A tryptophan is the only aromatic residue in the site considered here, a patch of helices and loops on tail protein X from Cloacibacillus evryensis. The binder was a nanobody of 125 residues. Every structure and every effect on binding below is a prediction, at best a reasonable guess, and none was measured.

The target sequence, which may be one domain of the protein: MRTITTMSGDTWDVIAWRIWGDGADQGHMADLIGANQQHVQTAMFPGNVTLAVPEITEEEPASVPPWRQ

The starting nanobody: QVQLVESGGGSVQAGGSLRLSCAASGRTSSILLVAWFRQAPGKERENVAVIVWSRGTAYYAESVKGRFTISRDNAKNTVYLQMNSLKPEDTAVYYCAALAGFPPSRHGFSGELYWGQGTQVTVSS

This is the structural model for those sequences.
């Protein structure tokens, strides 16, 4: 199981970006929050909180037909 | 500006089942996830289950795992909590909450947590 440790002042979007980089979207953030459901009400983290990193490989295939774009 | 309405609470004997409903309205396209919480008298509110809106992925508190199932009906913007094998310890007011996201700002995530009114669940031994 992959984990990540928060830095003081982290927010969910910053943590998601640290994990997935510039490709992180609201879906990545929602999965991250859901996988750490005990923290769902947290707006800003202190340092040294351990969070689980969910596996997000069930995304729709990259090759989407043009009419679906 | 998401509105949530809970229903389905009531009284049941230990070992029984109940299904709670949480109907969402308003700006539902902004919902990222829906969570069920509960608060027993004299205790702090605790998260029970979460469903990720886009994927339907569910997560559970250890105390309810295997007994409770969270699900959604996308056509009705409604989330359900099926509660089986109920115990007196499950007695609480149950709240649904939606985390709605907004475009990120320069100052971080700006999502808000919207709460329903709560529905009482009582499990007698």
């Amino acid at each position: 199981m992959r984990t990540i440790t928060t830095m003081s002042g982290d927010t969910w979007d910053v943590i998601a970006w640290r994990i997935w980089g510039d490709g992180a979207d609201q879906g990545h953030m929602a999965d991250l929050i859901g996988a750490n459901q005990q923290h769902v009400q947290t707006a800003m983290f202190p340092g040294n909180v351990t969070l689980a990193v969910p596996e997000i490989t069930e995304e729709e295939p990259a090759s989407v037909p043009p009419w679906r774009q | 500006q998401v509105q949530l309405v809970e229903s389905g609470g009531g009284s049941v004997q230990a070992g029984g089942s109940l299904r709670l409903s949480c109907a969402a309205s308003g700006r539902t396209s902004s919902i990222l996830l829906v969570a069920w919480f509960r608060q027993a008298p004299g205790k702090e509110r605790e998260n029970v289950a979460v469903i990720v809106w886009s994927r339907g992925t569910a997560y559970y508190a250890e105390s309810v795992k295997g007994r409770f199932t969270i699900s959604r009906d996308n056509a009705k913007n409604t989330v359900y909590l099926q509660m089986n094998s109920l115990k007196p310890e499950d007695t609480a007011v149950y709240y649904c909450a939606a985390l709605a996201g907004f475009p990120p700002s320069r100052h971080g995530f700006s999502g808000e947590l919207y709460w329903g009114q709560g529905t009482q669940v009582t499990v007698s031994s």

Residues are numbered sequentially along each chain, not by an antibody scheme. The target's tryptophan, Trp12, lay in a helix beside Asp13, and a helical stretch from Gln26 to Ala35 led into a loop carrying Gln37, Val40 and Gln41. The starting nanobody touched this surface with all three of its binding loops, CDR1 to CDR3, and with part of its framework. Each variant was built on the best design so far, called the template, and compared with it.

## Variant 1: positions 32 and 55

Mutating leucine 32 to tyrosine and arginine 55 to tyrosine sent computed binding sharply down. In the template, Leu32 of CDR1 lay against the target's Gln26, and Arg55 of CDR2 formed a salt bridge with the target's Asp31. The variant could not be placed on the target with confidence. It had both added bulk and given up a charge, and the two effects could not be separated.

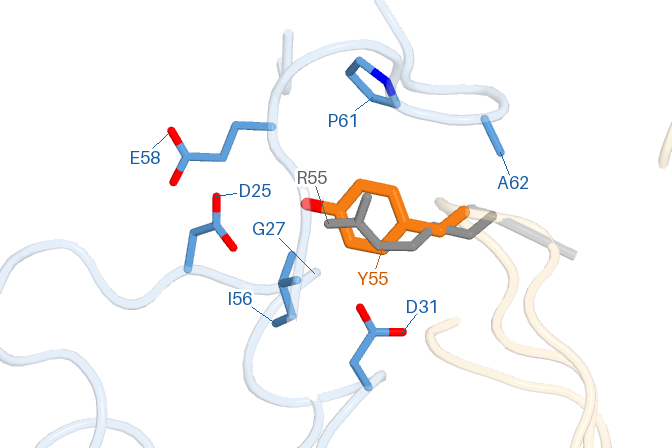
Arginine 55 to tyrosine, with the old side chain in gray, the new one in orange and target residues, including Asp31, Ile56 and Glu58, in blue. Here and below, any dashes link polar atoms that lie close in one sampled model; the text counts only contacts that most of the models share.

## Variant 2: positions 55 and 59

Arginine 55 to threonine, together with tyrosine 59 to methionine, was computed to be strongly unfavorable. Both positions belonged to CDR2, where Tyr59 had rested on the target's Gly34 and Ala35. Again no reliable pose emerged. Threonine is short and neutral and cannot replace a salt bridge to Asp31, although the methionine may also have contributed.

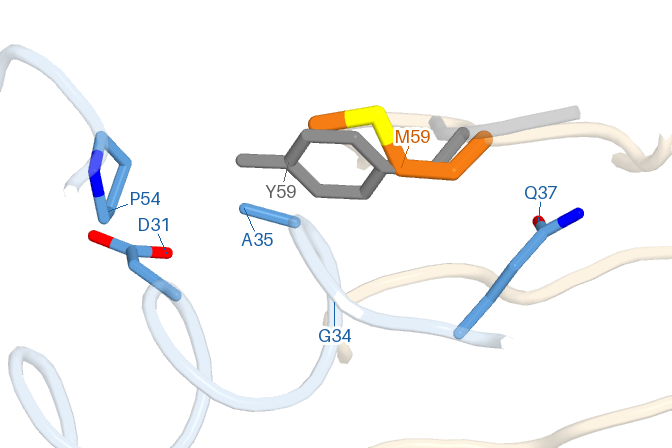
Tyrosine 59 to methionine, near target residues Gly34, Ala35 and Gln37.

## Variant 3: position 106

Changing arginine 106 to tyrosine left computed binding about level. Neither side chain made lasting contact with the target from this CDR3 position. Elsewhere, the binder's Phe102 lost a backbone hydrogen bond to the target's Gln26, and the framework's Trp115 left the target's Gln41, at no evident cost. The starting design remained the template.

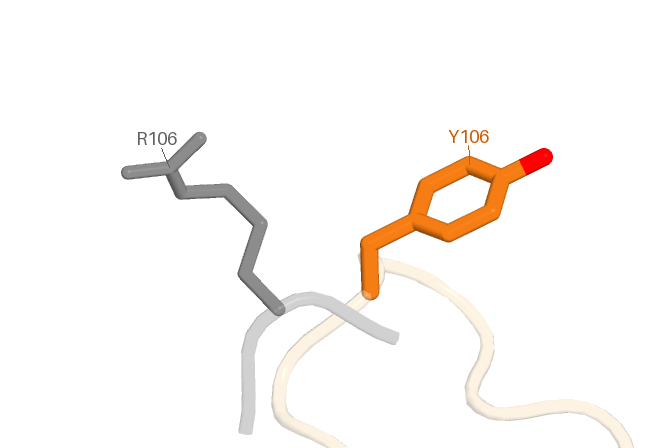
Arginine 106 to tyrosine, with no target residue near enough to be drawn.

## Variant 4: position 52

The variant with valine 52 to threonine performed much like the template in silico. Threonine has nearly the shape of valine, and it sat in CDR2 against the same target residues, Ala30 and Asp31. The binder's Tyr59 gained a hydrogen bond to Asp31, but this brought no clear advantage, and the mutation was not kept.

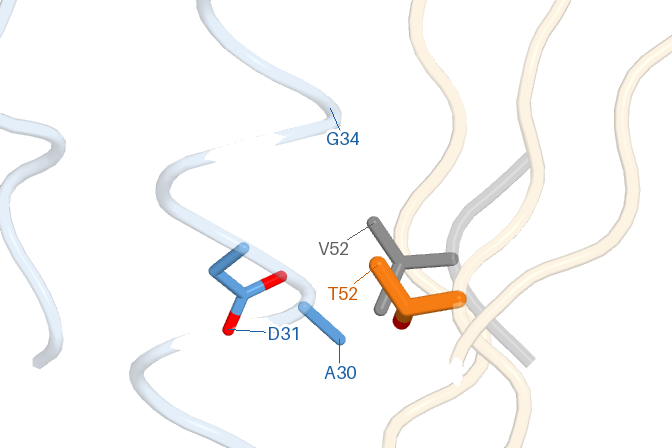
Valine 52 to threonine, facing target residues Ala30, Asp31 and Gly34.

## Variant 5: positions 59 and 106

With tyrosine 59 to serine and arginine 106 to tyrosine, computed binding went up. Where Tyr59 had covered the target's Gly34 and Ala35, the small Ser59 hydrogen-bonded to the backbone of Gly34 and touched Gln37. Tyr106 now reached the target and lay against Asp13 and Trp17. The binder gave up contacts from Asn47 to Gln37, Val52 to Asp31 and Leu99 to Ile33.

Glycine leaves the backbone of a helix exposed, which suits a short hydroxyl side chain. Since Tyr106 alone had changed nothing, the serine may have let the nanobody settle where that ring could be used. Serine was never tested alone, however, so the gain belonged to the pair. This variant became the template.

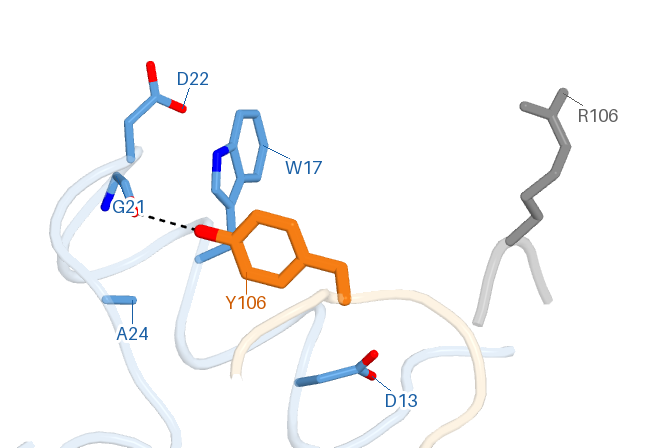
Arginine 106 to tyrosine, with the old binder laid onto the new pose, near target residues Asp13 and Trp17.

## Variant 6: position 55

Arginine 55 to glutamate underperformed badly in silico. The salt bridge from CDR2 to the target's Asp31 was no longer possible, and the complex had no dependable pose. A carboxylate placed opposite another carboxylate probably turned attraction into repulsion.

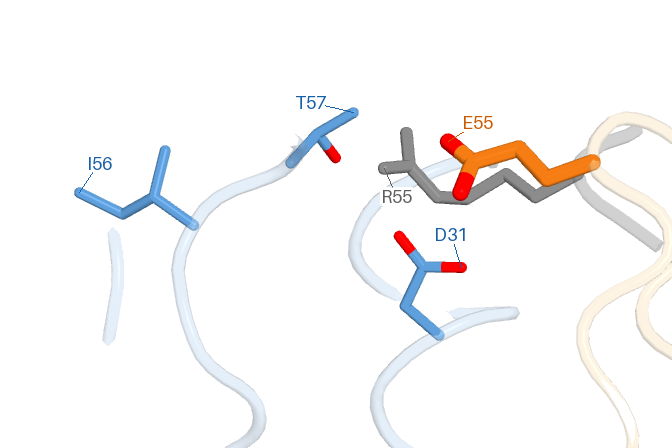
Arginine 55 to glutamate, beside target residues Asp31, Ile56 and Thr57.

## Variant 7: positions 102 and 109

Two CDR3 mutations, phenylalanine 102 to isoleucine and phenylalanine 109 to methionine, were together computed to be unfavorable. Phe102 had only grazed the target's Gln26, and Ile102 made a backbone hydrogen bond to it. Phe109 had been seated against the target's Trp12, Asp13 and Met29, whereas Met109 offered only a backbone hydrogen bond to Asp13. Losing a flat ring beside tryptophan and methionine was a plausible cause, though the pair could not establish it.

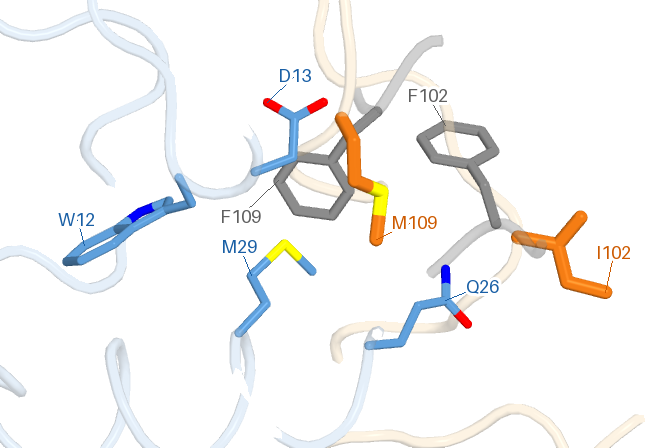
Phenylalanine 109 to methionine and phenylalanine 102 to isoleucine, with target residues Trp12, Asp13, Gln26 and Met29.

## Variant 8: positions 59 and 103

Computed binding fell steeply when serine 59 to tyrosine was combined with proline 103 to arginine. The restored tyrosine returned to the target's Gly34 and Ala35, in place of the serine's hydrogen bond. In CDR3, Pro103 had made a backbone hydrogen bond to the target's Gln26, but Arg103 found no regular partner.

The nanobody shifted. Its Val52 regained Asp31, while Val50 left Gln37 and both Tyr106 and Phe109 left Asp13. Tyr59 with Tyr106 had merely matched the start in variant 3, so the reversal probably explained part of the drop, and the arginine may have added to it.

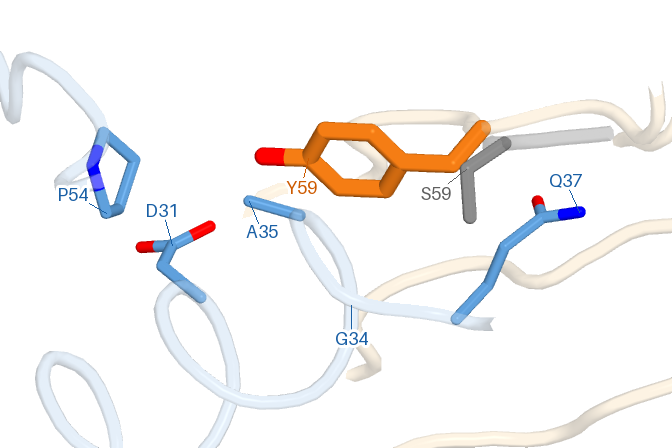
Serine 59 to tyrosine, near target residues Gly34, Ala35 and Gln37.

## Variant 9: position 32

Leucine 32 to glycine was computed to be highly unfavorable. The mutation removed the CDR1 side chain that had leaned on the target's Gln26, and the prediction no longer settled on a pose. Glycine presumably left a gap at the interface and may also have loosened the loop.

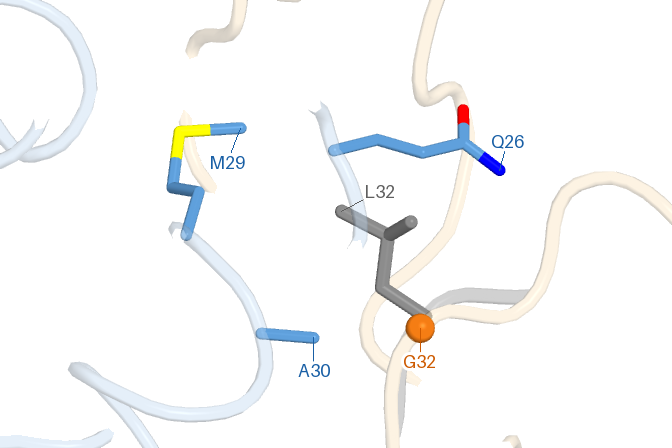
Leucine 32 to glycine, opposite target residues Gln26, Met29 and Ala30.

## Variant 10: position 101

Glycine 101 to aspartate made no real difference to computed binding. Gly101 in CDR3 had scarcely reached the target's Gln26, while Asp101 lay against it and hydrogen-bonded to it through both backbone and side chain. The binder's Leu99 regained Ile33, but Tyr106 lost Asp13. The cost of drawing a carboxylate out of water may have offset the new bonds. The template kept its glycine.

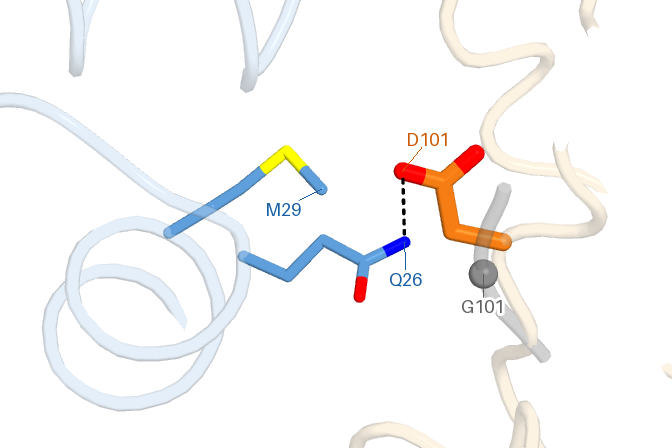
Glycine 101 to aspartate, next to target residues Gln26 and Met29.

## Variant 11: position 32

On its own, leucine 32 to tyrosine underperformed by a wide margin in silico. Tyr32 kept the CDR1 contact with the target's Gln26 and extended to Met29, but the binder's Tyr106 came away from Asp13. Since glycine had also fared poorly, the position seemed to need a side chain of middling size, with the larger ring perhaps crowding the interface.

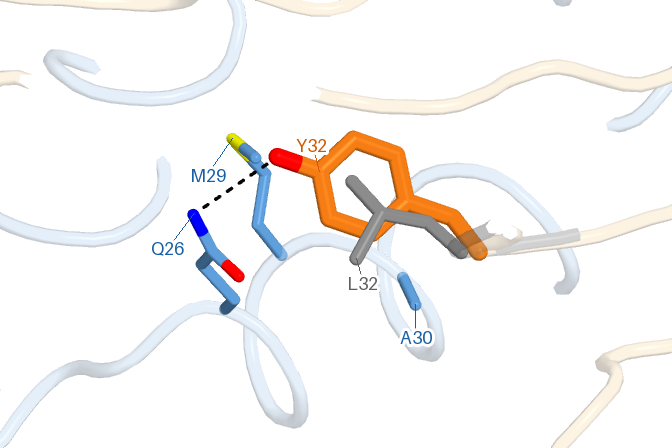
Leucine 32 to tyrosine, against target residues Gln26, Met29 and Ala30.

## Variant 12: position 55

Computed binding went down with arginine 55 to serine. The nanobody still found a pose, but Ser55 only brushed the target's Asp31, where arginine had formed a salt bridge. The loss was milder than with glutamate, as might be expected if serine removed the attraction without adding repulsion.

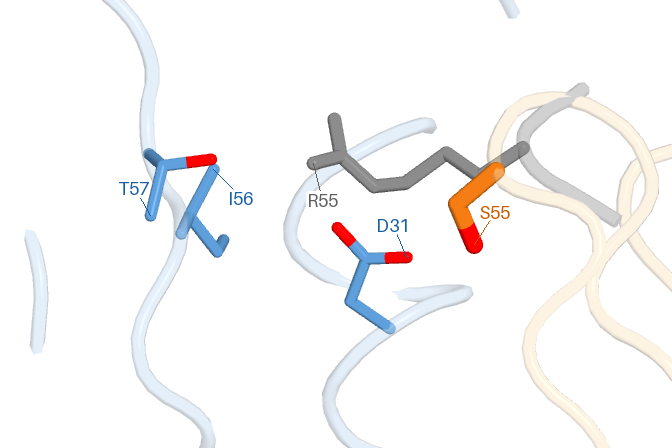
Arginine 55 to serine, with target residues Asp31, Ile56 and Thr57.

## Variant 13: position 103

The mutation of proline 103 to valine was computed to be unfavorable. The backbone hydrogen bond to the target's Gln26 gave way to a marginal touch, and the binder's Tyr106 again lost Asp13. Proline restricts the backbone, so it may have held CDR3 in a shape that served both contacts. That reading also fitted the arginine in variant 8.

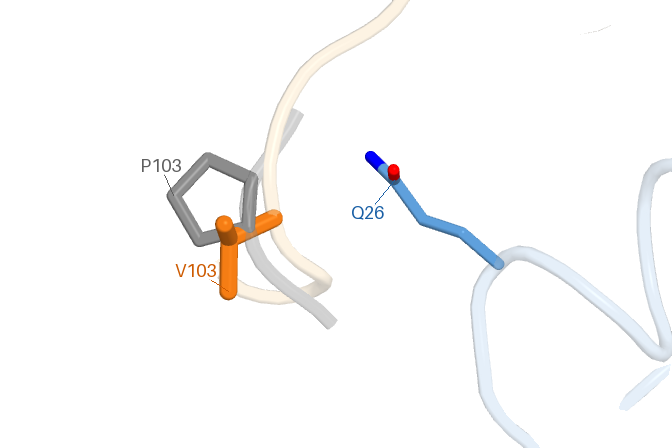
Proline 103 to valine, beside the target's Gln26.

## Variant 14: position 55

Replacing arginine 55 with glycine drove computed binding far down. No side chain remained to pair with the target's Asp31, and no credible pose was found. Glycine was worse than serine, although both are neutral, perhaps because it also made CDR2 more flexible. Every replacement of Arg55 had lost ground, which pointed to a need for its positive charge and reach.

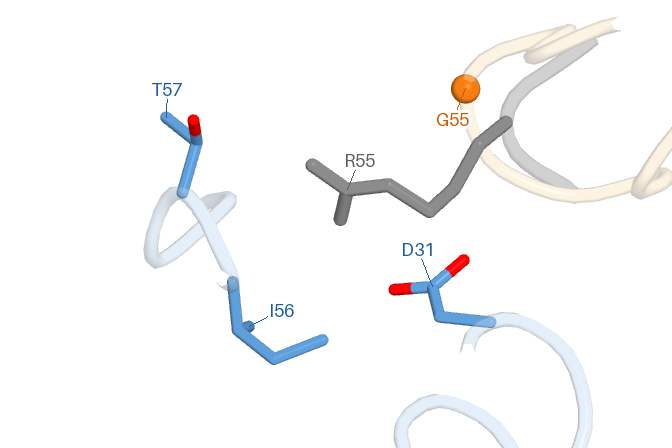
Arginine 55 to glycine, near target residues Asp31, Ile56 and Thr57.

## Variant 15: position 33

The variant carrying leucine 33 to lysine severely underperformed the template in silico. Leu33 of CDR1 had made a hydrophobic contact with the target's Ile33, and with lysine the placement of the binder became uncertain. A charged amine is costly to bury against a hydrocarbon side chain, which probably explained the loss.

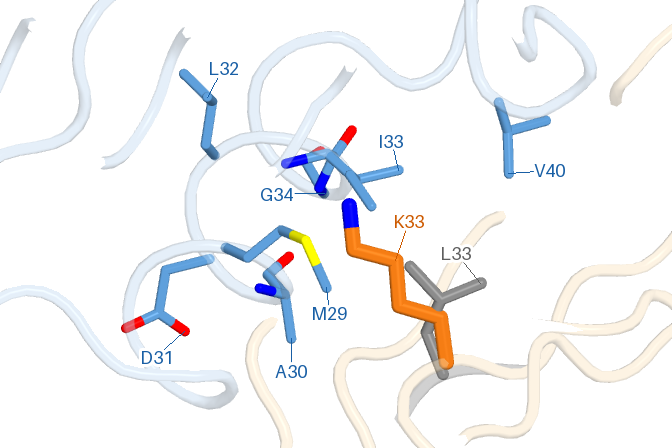
Leucine 33 to lysine, with the variant laid onto the earlier design's pose, near target residues Ala30, Ile33 and Val40.

## Variant 16: position 109

Phenylalanine 109 to isoleucine lowered computed binding. From CDR3, the ring had spanned the target's Trp12, Asp13 and Met29, but isoleucine reached only Met29, and the binder's Tyr106 slipped off Asp13. Taken with the methionine of variant 7, this suggested that hydrophobicity alone was insufficient and that the breadth of the ring mattered in this pose.

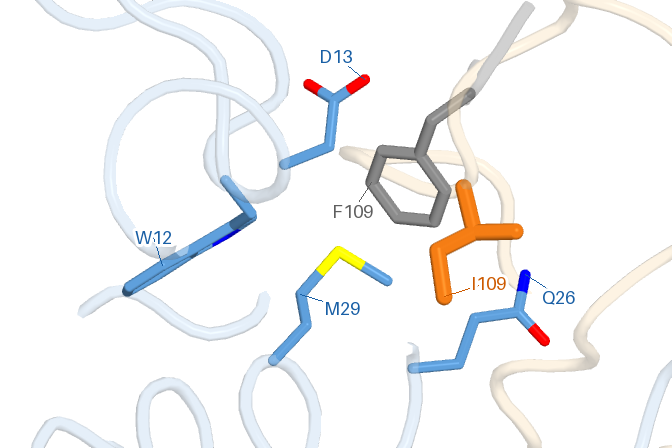
Phenylalanine 109 to isoleucine, with target residues Trp12, Asp13 and Met29.

## Variant 17: position 113

Leucine 113 to histidine outperformed the template in silico. Leu113, near the end of CDR3, had rested on the target's Gln41, whereas His113 had no persistent contact with the target. Instead, the pose changed. The binder's Leu33 gained the target's Ala30, and the framework's Asn47 formed backbone and side-chain hydrogen bonds to Gln37. Phe109 left Asp13 and Met29, and Trp115 left Gln41.

The benefit therefore appeared indirect, perhaps arising from a rearranged CDR3 that let the amides of Asn47 and Gln37 meet. The contacts did not show why histidine would favor this arrangement. The variant became the new template.

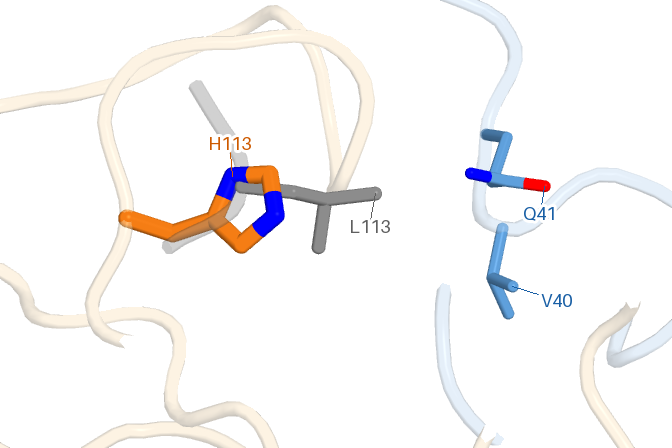
Leucine 113 to histidine, near target residues Val40 and Gln41.

## Variant 18: positions 105 and 106

Serine 105 to aspartate, paired with tyrosine 106 to tryptophan, brought computed binding down. Old and new residues at position 105 of CDR3 both just skimmed the target's Met29. Trp106 stayed against the target's Asp13 but lacked the backbone-to-backbone hydrogen bond that Tyr106 had made with Trp12, and the binder's Phe109 picked up Gln41. The larger ring may have displaced the backbone, or the added negative charge may have been unwelcome near Asp13.

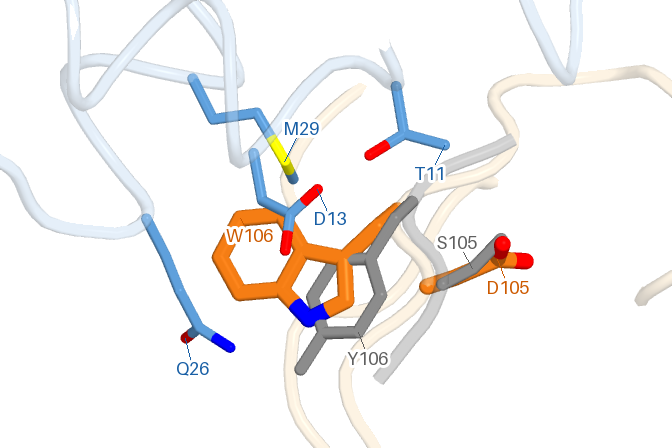
Tyrosine 106 to tryptophan and serine 105 to aspartate, with target residues Thr11, Asp13, Gln26 and Met29.

## Variant 19: position 113

Histidine 113 to proline was computed to be very unfavorable. Neither residue held on to the target, yet the pose moved again. The binder lost backbone hydrogen bonds from Asn47 to Gln37, Gly101 to Gln26 and Tyr106 to Trp12. New contacts from Val50 to Val40, Leu99 to Ile33 and Phe102 to Gln26 did not compensate. Proline probably distorted the base of CDR3, and simply removing the leucine was evidently not enough to reproduce the histidine's effect.

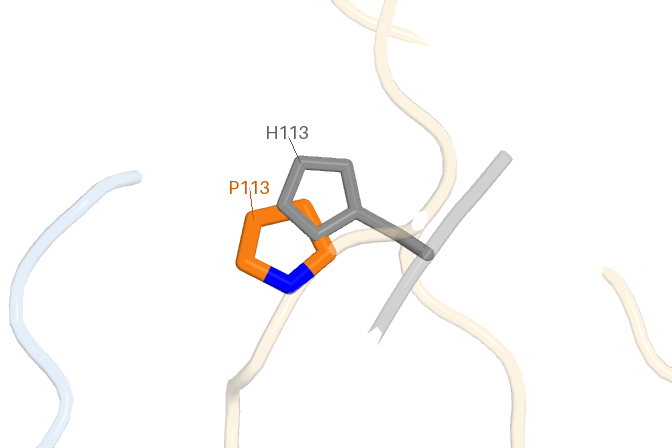
Histidine 113 to proline, with no target residue close enough to be shown.

## The final design and its target

The best design was variant 17, which carried tyrosine 59 to serine, arginine 106 to tyrosine and leucine 113 to histidine. It far outperformed the start in silico, although its interface was predicted with only moderate confidence.

Its sequence: QVQLVESGGGSVQAGGSLRLSCAASGRTSSILLVAWFRQAPGKERENVAVIVWSRGTASYAESVKGRFTISRDNAKNTVYLQMNSLKPEDTAVYYCAALAGFPPSYHGFSGEHYWGQGTQVTVSS

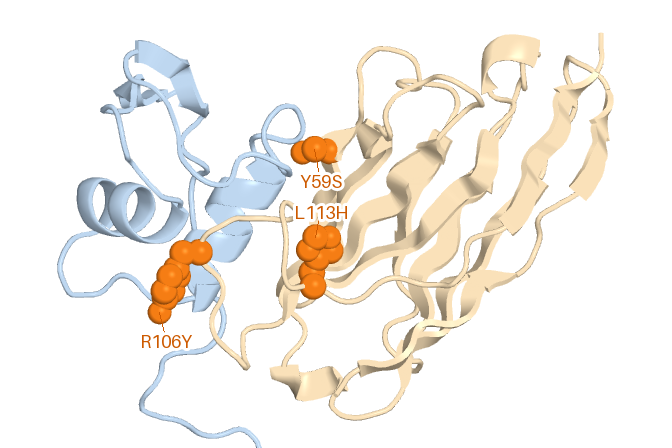
The final complex, with the target in pale blue, the binder in pale orange and the side chains that differ from the start as orange spheres.

Along the target's helical stretch, the predictions favored arginine at binder position 55 to pair with Asp31, leucine at 32 against Gln26 and leucine at 33 against Ala30 and Ile33. Position 52 accepted valine or threonine. A small hydrogen-bonding serine at 59, facing Gly34, was favored in combination with tyrosine at 106, which ended beside Trp12 and Asp13. On the target's loop, the binder's Asn47 bonded to Gln37, while Phe37, His107, Phe109 and Ser110 covered the stretch from Val40 to Ala43, although only Phe109 among these was varied.

Within CDR3, the predictions favored histidine at 113, apparently for its effect on the pose, and proline at 103 and phenylalanine at 109, both tested before that pose shifted. They argued against an acidic or neutral residue at 55, lysine at 33, a much smaller or larger side chain at 32, and proline at 113. Extra contacts at one position were of no predicted use when they came with losses elsewhere.